Q: A phenylalanine sits among arginines on a helical surface of my target, a bacterial MerR family transcriptional regulator. What does a 63-residue minibinder need there?

Target: MADNLLDIAEVADRCGLAPSALRFYEQRGLIESTGRNGLRRTYHPDVLGRLAMIICAREAGFTLAEITRFTRATPGDTDIRANMAQKARDLEDDIARLLRMRDGLRHAATCTHEVLVDCPEFKRTLANPAPRPARTRKSSSTARRRSGAA

Starting binder: MSPEEKERMKRYLHRRYRRFRRRYGNDDPENFFFDFLNSIGEEGYDFDDEFSFELFQDLLENQ

Here is the predicted structure of the unmutated complex.
Amino acid sequence: MADNLLDIAEVADRCGLAPSALRFYEQRGLIESTGRNGLRRTYHPDVLGRLAMIICAREAGFTLAEITRFTRATPGDTDIRANMAQKARDLEDDIARLLRMRDGLRHAATCTHEVLVDCPEFKRTLANPAPRPARTRKSSSTARRRSGAA
Amino acid sequence: MSPEEKERMKRYLHRRYRRFRRRYGNDDPENFFFDFLNSIGEEGYDFDDEFSFELFQDLLENQ
Repeated sequence: MADNLLDIAEVADRCGLAPSALRFYEQRGLIESTGRNGLRRTYHPDVLGRLAMIICAREAGFTLAEITRFTRATPGDTDIRANMAQKARDLEDDIARLLRMRDGLRHAATCTHEVLVDCPEFKRTLANPAPRPARTRKSSSTARRRSGAA
Repeated sequence: MSPEEKERMKRYLHRRYRRFRRRYGNDDPENFFFDFLNSIGEEGYDFDDEFSFELFQDLLENQ
């Protein structure tokens, strides 16, 4: 058990993160040092998986406060499940947008039009997008159900 | 770091942070501060917990 501990420099190097950023996450309660070796913070190797999960959750659009809450969630925290479902819907919208952009770029790379902006496929893909900044689109507005509507 | 050096560093970092925020934008201040620390860490900056906490609180109050 103790033979597998990592110091903060090893964690930082393996994750591509600054040691000060790791200490900030520890200060915020997202990761935990073992507290061993009084001069150097040490971490259980599981911290690497924990950091990967946190980074992934951030990429999915979770705030640090949301990540903290869901790591501490109890069965009674139904808002957490709804939040996860909303993030999944937001990601689906992002995937659709990125696929349209990819298709437009693929066409532009092989298009024979003398001026790219005159290409119908280029215009269809880029000139009339459904621009969805990934995390600011509120499908919560479409999920707004007034309790009195029934 | 002397008190004067600390204050000079904080003013410098506030300017860097505002530039970083304009360029990369983020709604969550804690995630954004984490990204900022990584950005300046690539240049060799490494601050102790007390300084980093004070800097974060100062930046949060000025948002």

A: Every structure and effect described here comes from computational prediction, not measurement. That phenylalanine is target Phe24, surrounded at the start by binder Glu30, Phe33, Phe34 and Leu37 from helix 2 and Phe56 from helix 3. Acidic binder residues pair with target Arg23, Arg28, Arg41 and Arg58. Each design mutates the incumbent, the best binder so far, and is compared with it.

Q: What does Asp46 to Trp with Phe56 to His do to affinity?

A: It reduces predicted affinity. Binder loop residue Asp46 forms a salt bridge with target Arg23, while Phe56 rests against target Phe24. Losing either contact could matter, but the variant has no reliable bound structure to distinguish them.

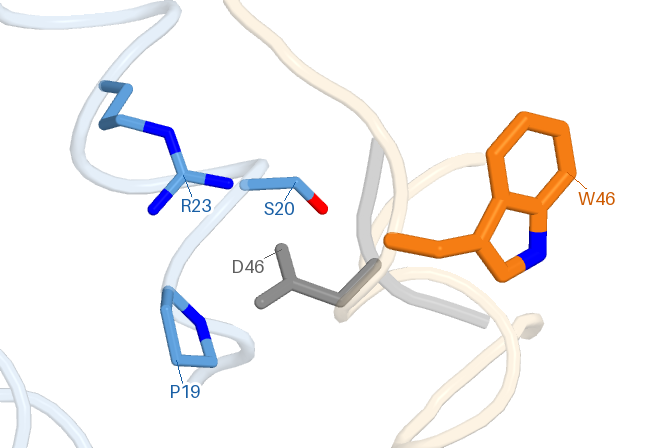
Asp46 to Trp overlaid on the incumbent's pose, with the old side chain gray, the new orange, and target Pro19, Ser20 and Arg23 blue. Here and below, any dashes link polar atoms that lie close in one sampled model; the text counts only contacts that most of the models share.

Q: Would Asn31 to Thr help or hurt?

A: It is predicted to hurt badly. In binder helix 2, Asn31 hydrogen-bonds to target Arg58 and the backbone of target Phe62. The new pose is uncertain, but shorter, branched threonine probably cannot reproduce that arrangement.

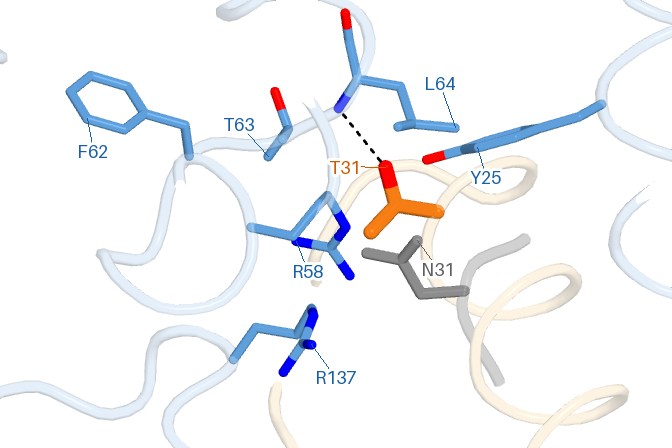
Asn31 to Thr, near target Arg58, Phe62 and Leu64.

Q: Which way does binding move with Asp27 to Pro and Phe34 to Tyr?

A: Sharply downward, in the prediction. Binder loop residue Asp27 only grazes the target, whereas Phe34 nestles among target Leu17, Ala21, Phe24 and Tyr25. An added hydroxyl may crowd that hollow, or proline may distort the loop; no dependable pose settles it.

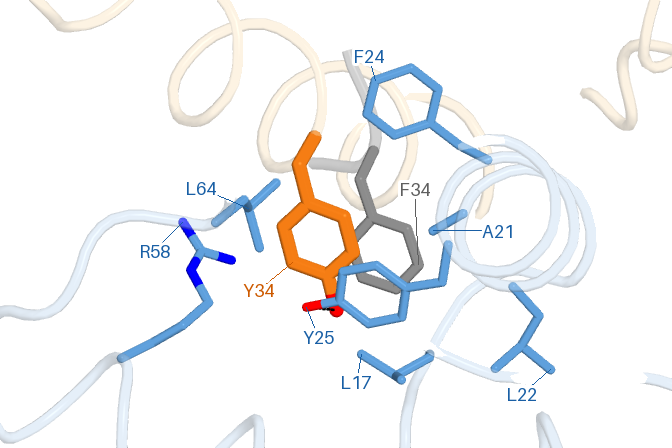
Phe34 to Tyr, among target Leu17, Ala21, Phe24 and Tyr25.

Q: What affinity change is expected from Asn31 to Asp with Phe53 to Lys?

A: A decrease. The binder's amide beside target Arg58 and Phe62 becomes an acid, and helix 3 loses the ring lying against target Gln27. The variant cannot be placed confidently, and this pair alone singles out neither mutation.

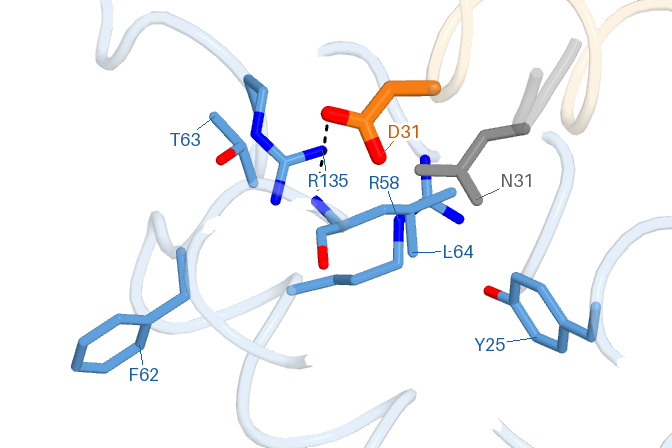
Asn31 to Asp, beside target Arg58, Phe62 and Thr63.

Q: I need a binder at least as good as the incumbent. Does Leu37 to Met with Phe56 to Lys clear that bar?

A: No, it is predicted to fall far short. Both original residues touch target Phe24, and Leu37 also meets target Ala21. A flexible methionine and a charged lysine may cover this nonpolar patch poorly, though their placement is unresolved.

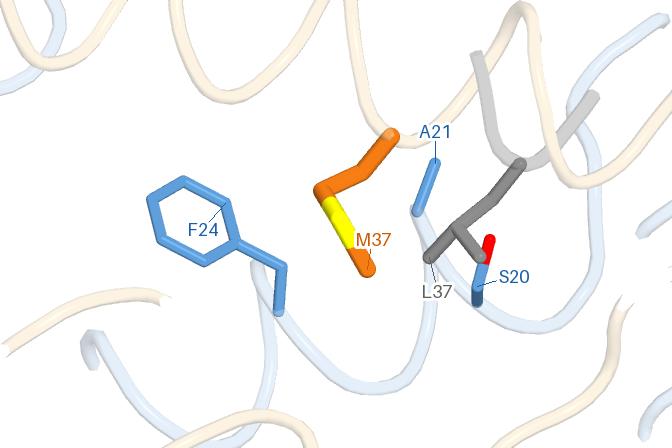
Leu37 to Met, near target Ser20, Ala21 and Phe24.

Q: What does Asn31 to Glu do to affinity?

A: It greatly reduces modelled affinity. An acid near target Arg58 sounds attractive, but glutamate is longer than asparagine and lacks its hydrogen-bond donor for the target Phe62 backbone. Poor fit is only an inference, since no trustworthy pose emerges.

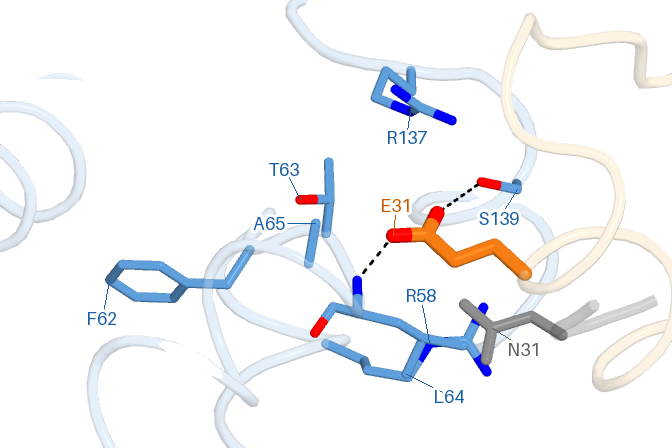
Asn31 to Glu, near target Arg58, Phe62 and Leu64.

Q: Would Glu7 to Leu with Asp49 to Glu help or hurt?

A: Neither, really, by prediction, so the incumbent stays. Position 7, in binder helix 1, makes no lasting target contact either way. In helix 3, Glu49 keeps the salt bridge to target Arg41 and still leans on target Arg23, while losing the salt bridge there.

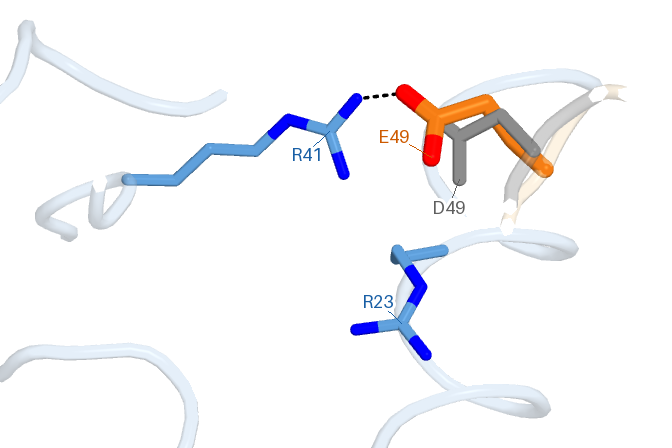
Asp49 to Glu, with target Arg23 and Arg41.

Q: In which direction do Leu37 to Lys and Phe47 to Met take binding?

A: Steeply downward, as modelled. Lysine puts a charge where binder Leu37 covers target Ala21 and Phe24. Binder Phe47 hydrogen-bonds to target Arg23 through its backbone, so replacing it might act through loop shape. Without a credible pose, both explanations remain open.

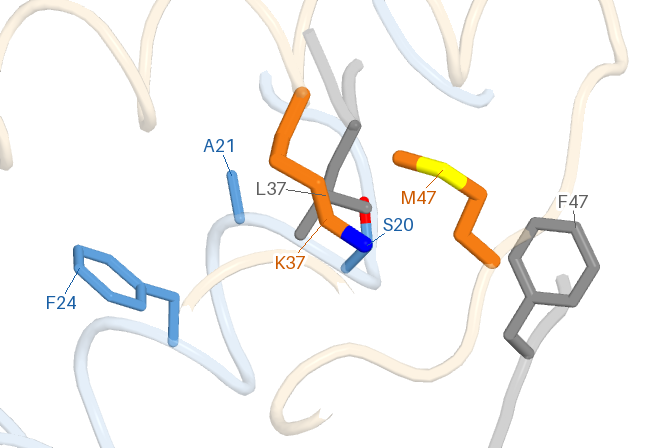
Leu37 to Lys and Phe47 to Met, with target Ser20, Ala21 and Phe24.

Q: What is the expected affinity change for Glu30 to Gln with Phe56 to Tyr?

A: A decrease. Binder Glu30 lies against target Phe24 and Leu64 and pairs with target Arg28. Glutamine removes its charge, while tyrosine adds a hydroxyl to a ring contacting target Phe24. Where either ends up is uncertain.

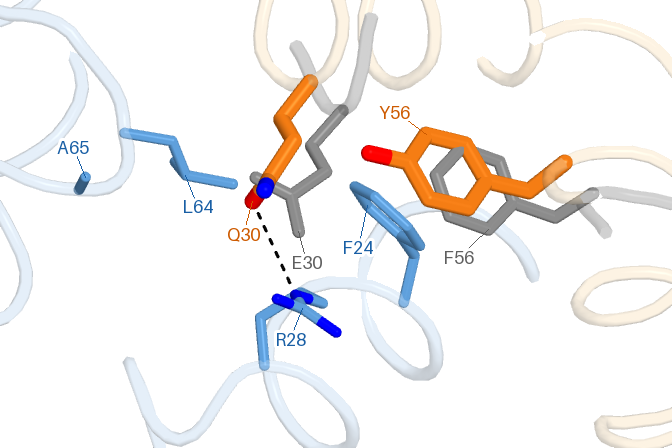
Glu30 to Gln and Phe56 to Tyr, with target Phe24, Arg28 and Leu64.

Q: Does Asn31 to Asp alone at least match the incumbent?

A: No, predicted binding falls short, and the pose is unreliable. Aspartate keeps asparagine's size, perhaps explaining why it costs less than threonine or glutamate, but its side chain cannot donate a hydrogen bond to the target Phe62 backbone.

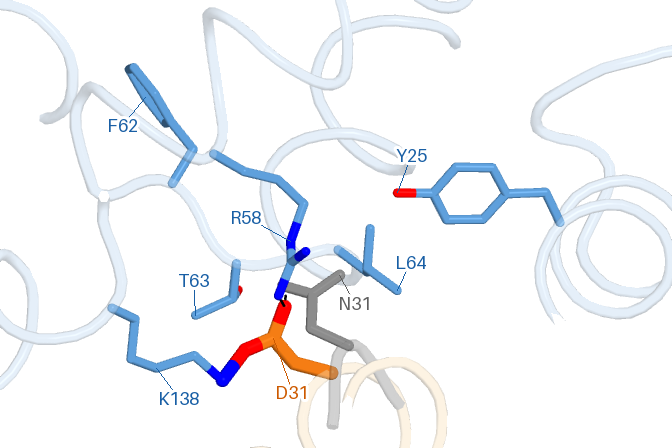
Asn31 to Asp, with target Tyr25, Arg58 and Phe62.

Q: What does Glu30 to Gln do by itself?

A: It lowers computed affinity severely, leaving no convincing pose. Since the shape hardly changes, the salt bridge with target Arg28 is probably important. The contacts do not explain why the loss is milder alongside Phe56 to Tyr.

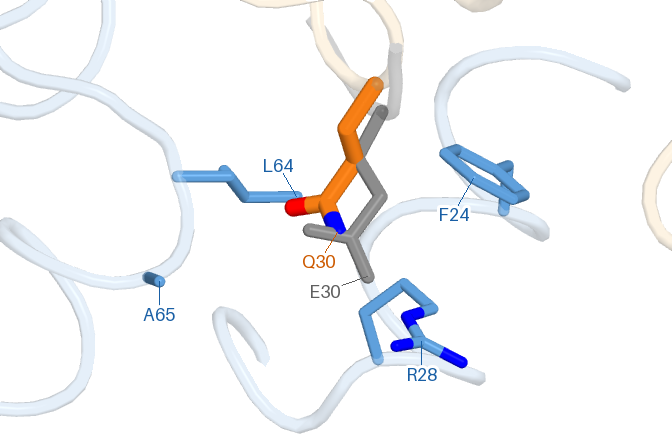
Glu30 to Gln overlaid on the incumbent's pose, near target Phe24, Arg28 and Leu64.

Q: Would Ser52 to Ile help or hurt?

A: It helps predicted binding, and this design becomes the incumbent. Serine in binder helix 3 has no persistent target contact, whereas isoleucine reaches target Ser20, Arg23 and Phe24, plausibly burying more surface around the ring. Binder Leu37 also gains contact with target Ser20, and the backbone of binder Asp49 hydrogen-bonds to target Gln27. In exchange, Asp49 loses its salt bridge to target Arg23, and binder Phe53 eases off target Gln27.

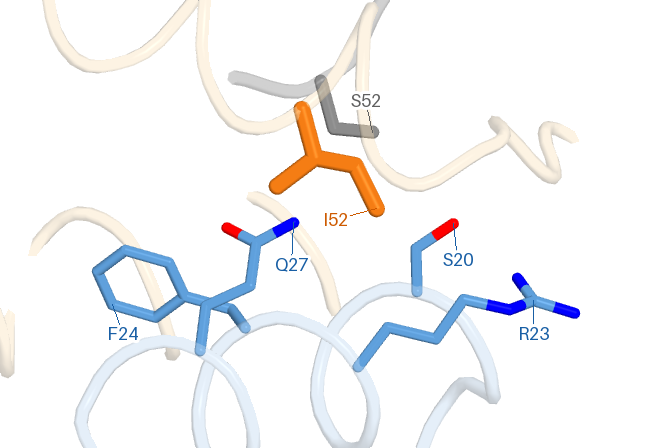
Ser52 to Ile, with target Ser20, Arg23, Phe24 and Gln27.

Q: Which way does Phe33 to Tyr move binding?

A: Downward, according to the prediction. Either ring touches target Phe24 from binder helix 2, so the contacts leave this loss unexplained.

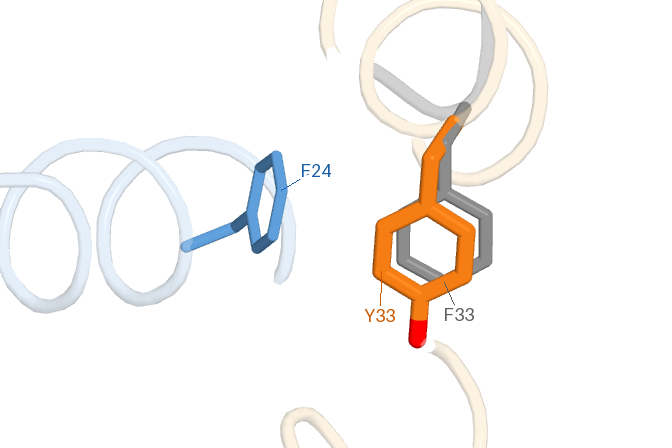
Phe33 to Tyr, beside target Phe24.

Q: What affinity change should I expect from Phe34 to Val with Asn38 to Gln?

A: A predicted increase, and both helix 2 mutations carry forward. In the incumbent, Phe34 touches target Leu17, Ala21 and Tyr25; the smaller valine meets target Phe24, Tyr25 and Arg58. Binder Gln38 retains asparagine's contact with target Leu17 and hydrogen bond to the target Ala18 backbone, adding packing against Ala18 and a bond to the target Gly16 backbone. Binder Asp28 loses its bond to the target Leu64 backbone. Valine's compactness and glutamine's reach may both contribute, but neither is isolated.

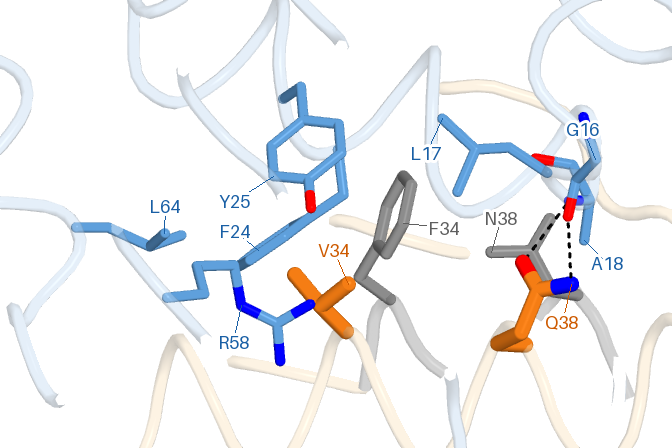
Phe34 to Val and Asn38 to Gln, with target Gly16, Ala18, Phe24, Tyr25 and Arg58.

Q: Is Phe32 to Ala with Phe53 to Lys at least as good as that incumbent?

A: Yes, it surpasses it in predicted binding and takes its place. The contacts offer no reason: binder position 32, in helix 2, has no consistent target partner, and position 53 only brushes target Gln27 before and after.

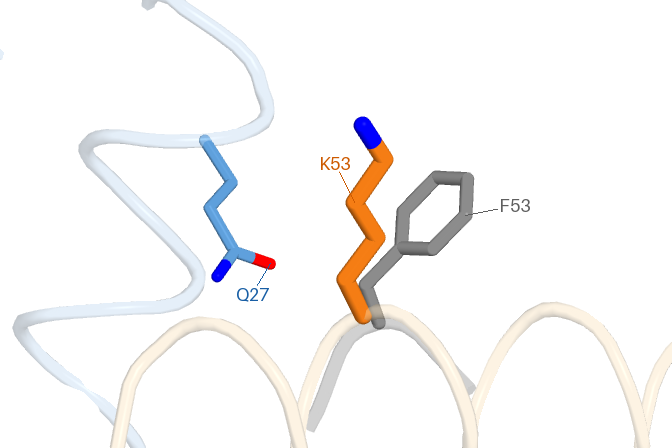
Phe53 to Lys, near target Gln27.

Q: What does Glu30 to Met with Leu37 to Thr do to affinity?

A: It cuts predicted affinity heavily. Binder Met30 lies against target Phe24, Arg28, Leu64 and Ala65 but cannot form glutamate's salt bridge. Binder Thr37 keeps target Ser20 while releasing Ala21 and Phe24. Binder Asn31 also loses its backbone bond to target Arg58 and its contacts with target Phe62 and Leu64. Renewed pairing of binder Asp49 with target Arg23 apparently cannot compensate.

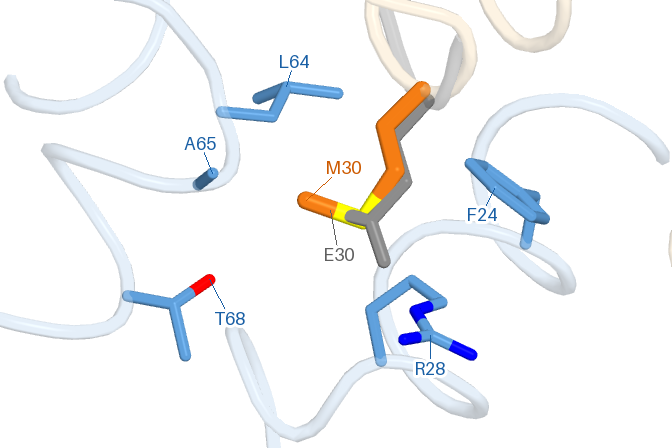
Glu30 to Met, with the incumbent overlaid on the new pose, near target Phe24, Arg28, Leu64 and Ala65.

Q: Would Asn31 to Asp with Lys53 to Glu help or hurt?

A: Neither appreciably, as computed, so the incumbent stays. Binder Asp31 forms a salt bridge with target Arg58 and bonds to the target backbone at Leu64 instead of Phe62. Binder Glu53 pairs with target Arg28, where lysine merely skims target Gln27, and binder Val34 trades target Arg58 for Ala21 and Leu64. Glu53 may offset aspartate's earlier cost, or the altered interface may accommodate it better.

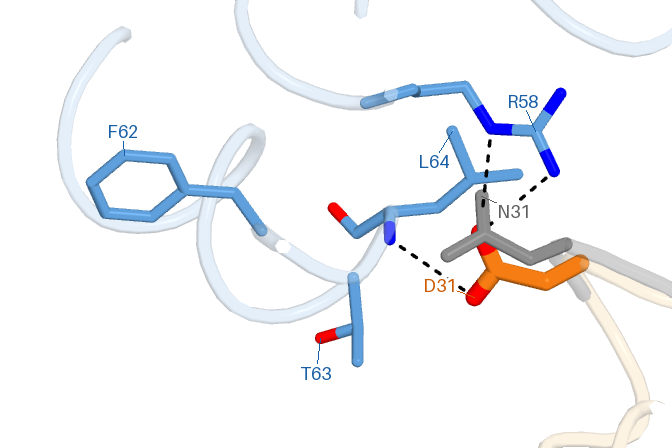
Asn31 to Asp, with target Arg58, Phe62, Thr63 and Leu64.

Q: Which design is best overall?

A: The one carrying Phe32 to Ala, Phe34 to Val, Asn38 to Gln, Ser52 to Ile and Phe53 to Lys. It is predicted to bind far better than the start, with a confidently modelled interface.

Its sequence: MSPEEKERMKRYLHRRYRRFRRRYGNDDPENAFVDFLQSIGEEGYDFDDEFIKELFQDLLENQ

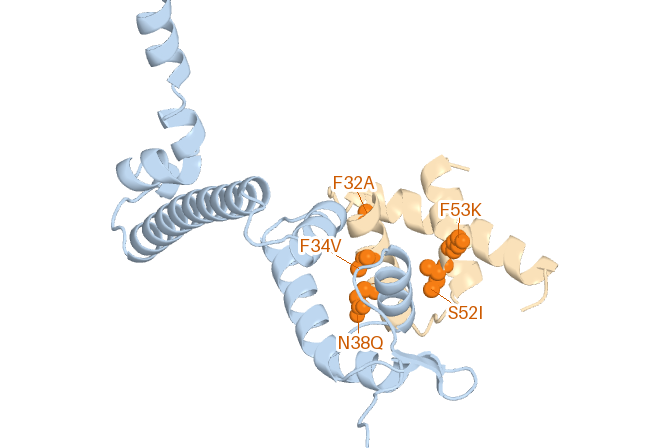
The whole final complex, with the target pale blue, the binder pale orange and side chains differing from the start as orange spheres.

Q: What does this target want from a binder?

A: The predictions favor nonpolar cover around target Phe24, supplied by binder Phe33, Val34, Leu37, Ile52 and Phe56. Around that core they favor acids facing arginines: binder Glu30 with target Arg28 has the strongest support, while binder Asp35, Asp46 and Asp49 pair with target Arg58, Arg23 and Arg41, respectively. Amides engage the target backbone, with binder Asn31 reaching target Phe62 and binder Gln38 reaching target Gly16 and Ala18.

They disfavor removing the binder's charge at 30, placing tyrosine at 33, or using threonine or glutamate at 31, where aspartate is tolerated in only one setting. Designs that replace Leu37 or Phe56, or put tyrosine at 34, also fare poorly, though that evidence comes only from paired mutations.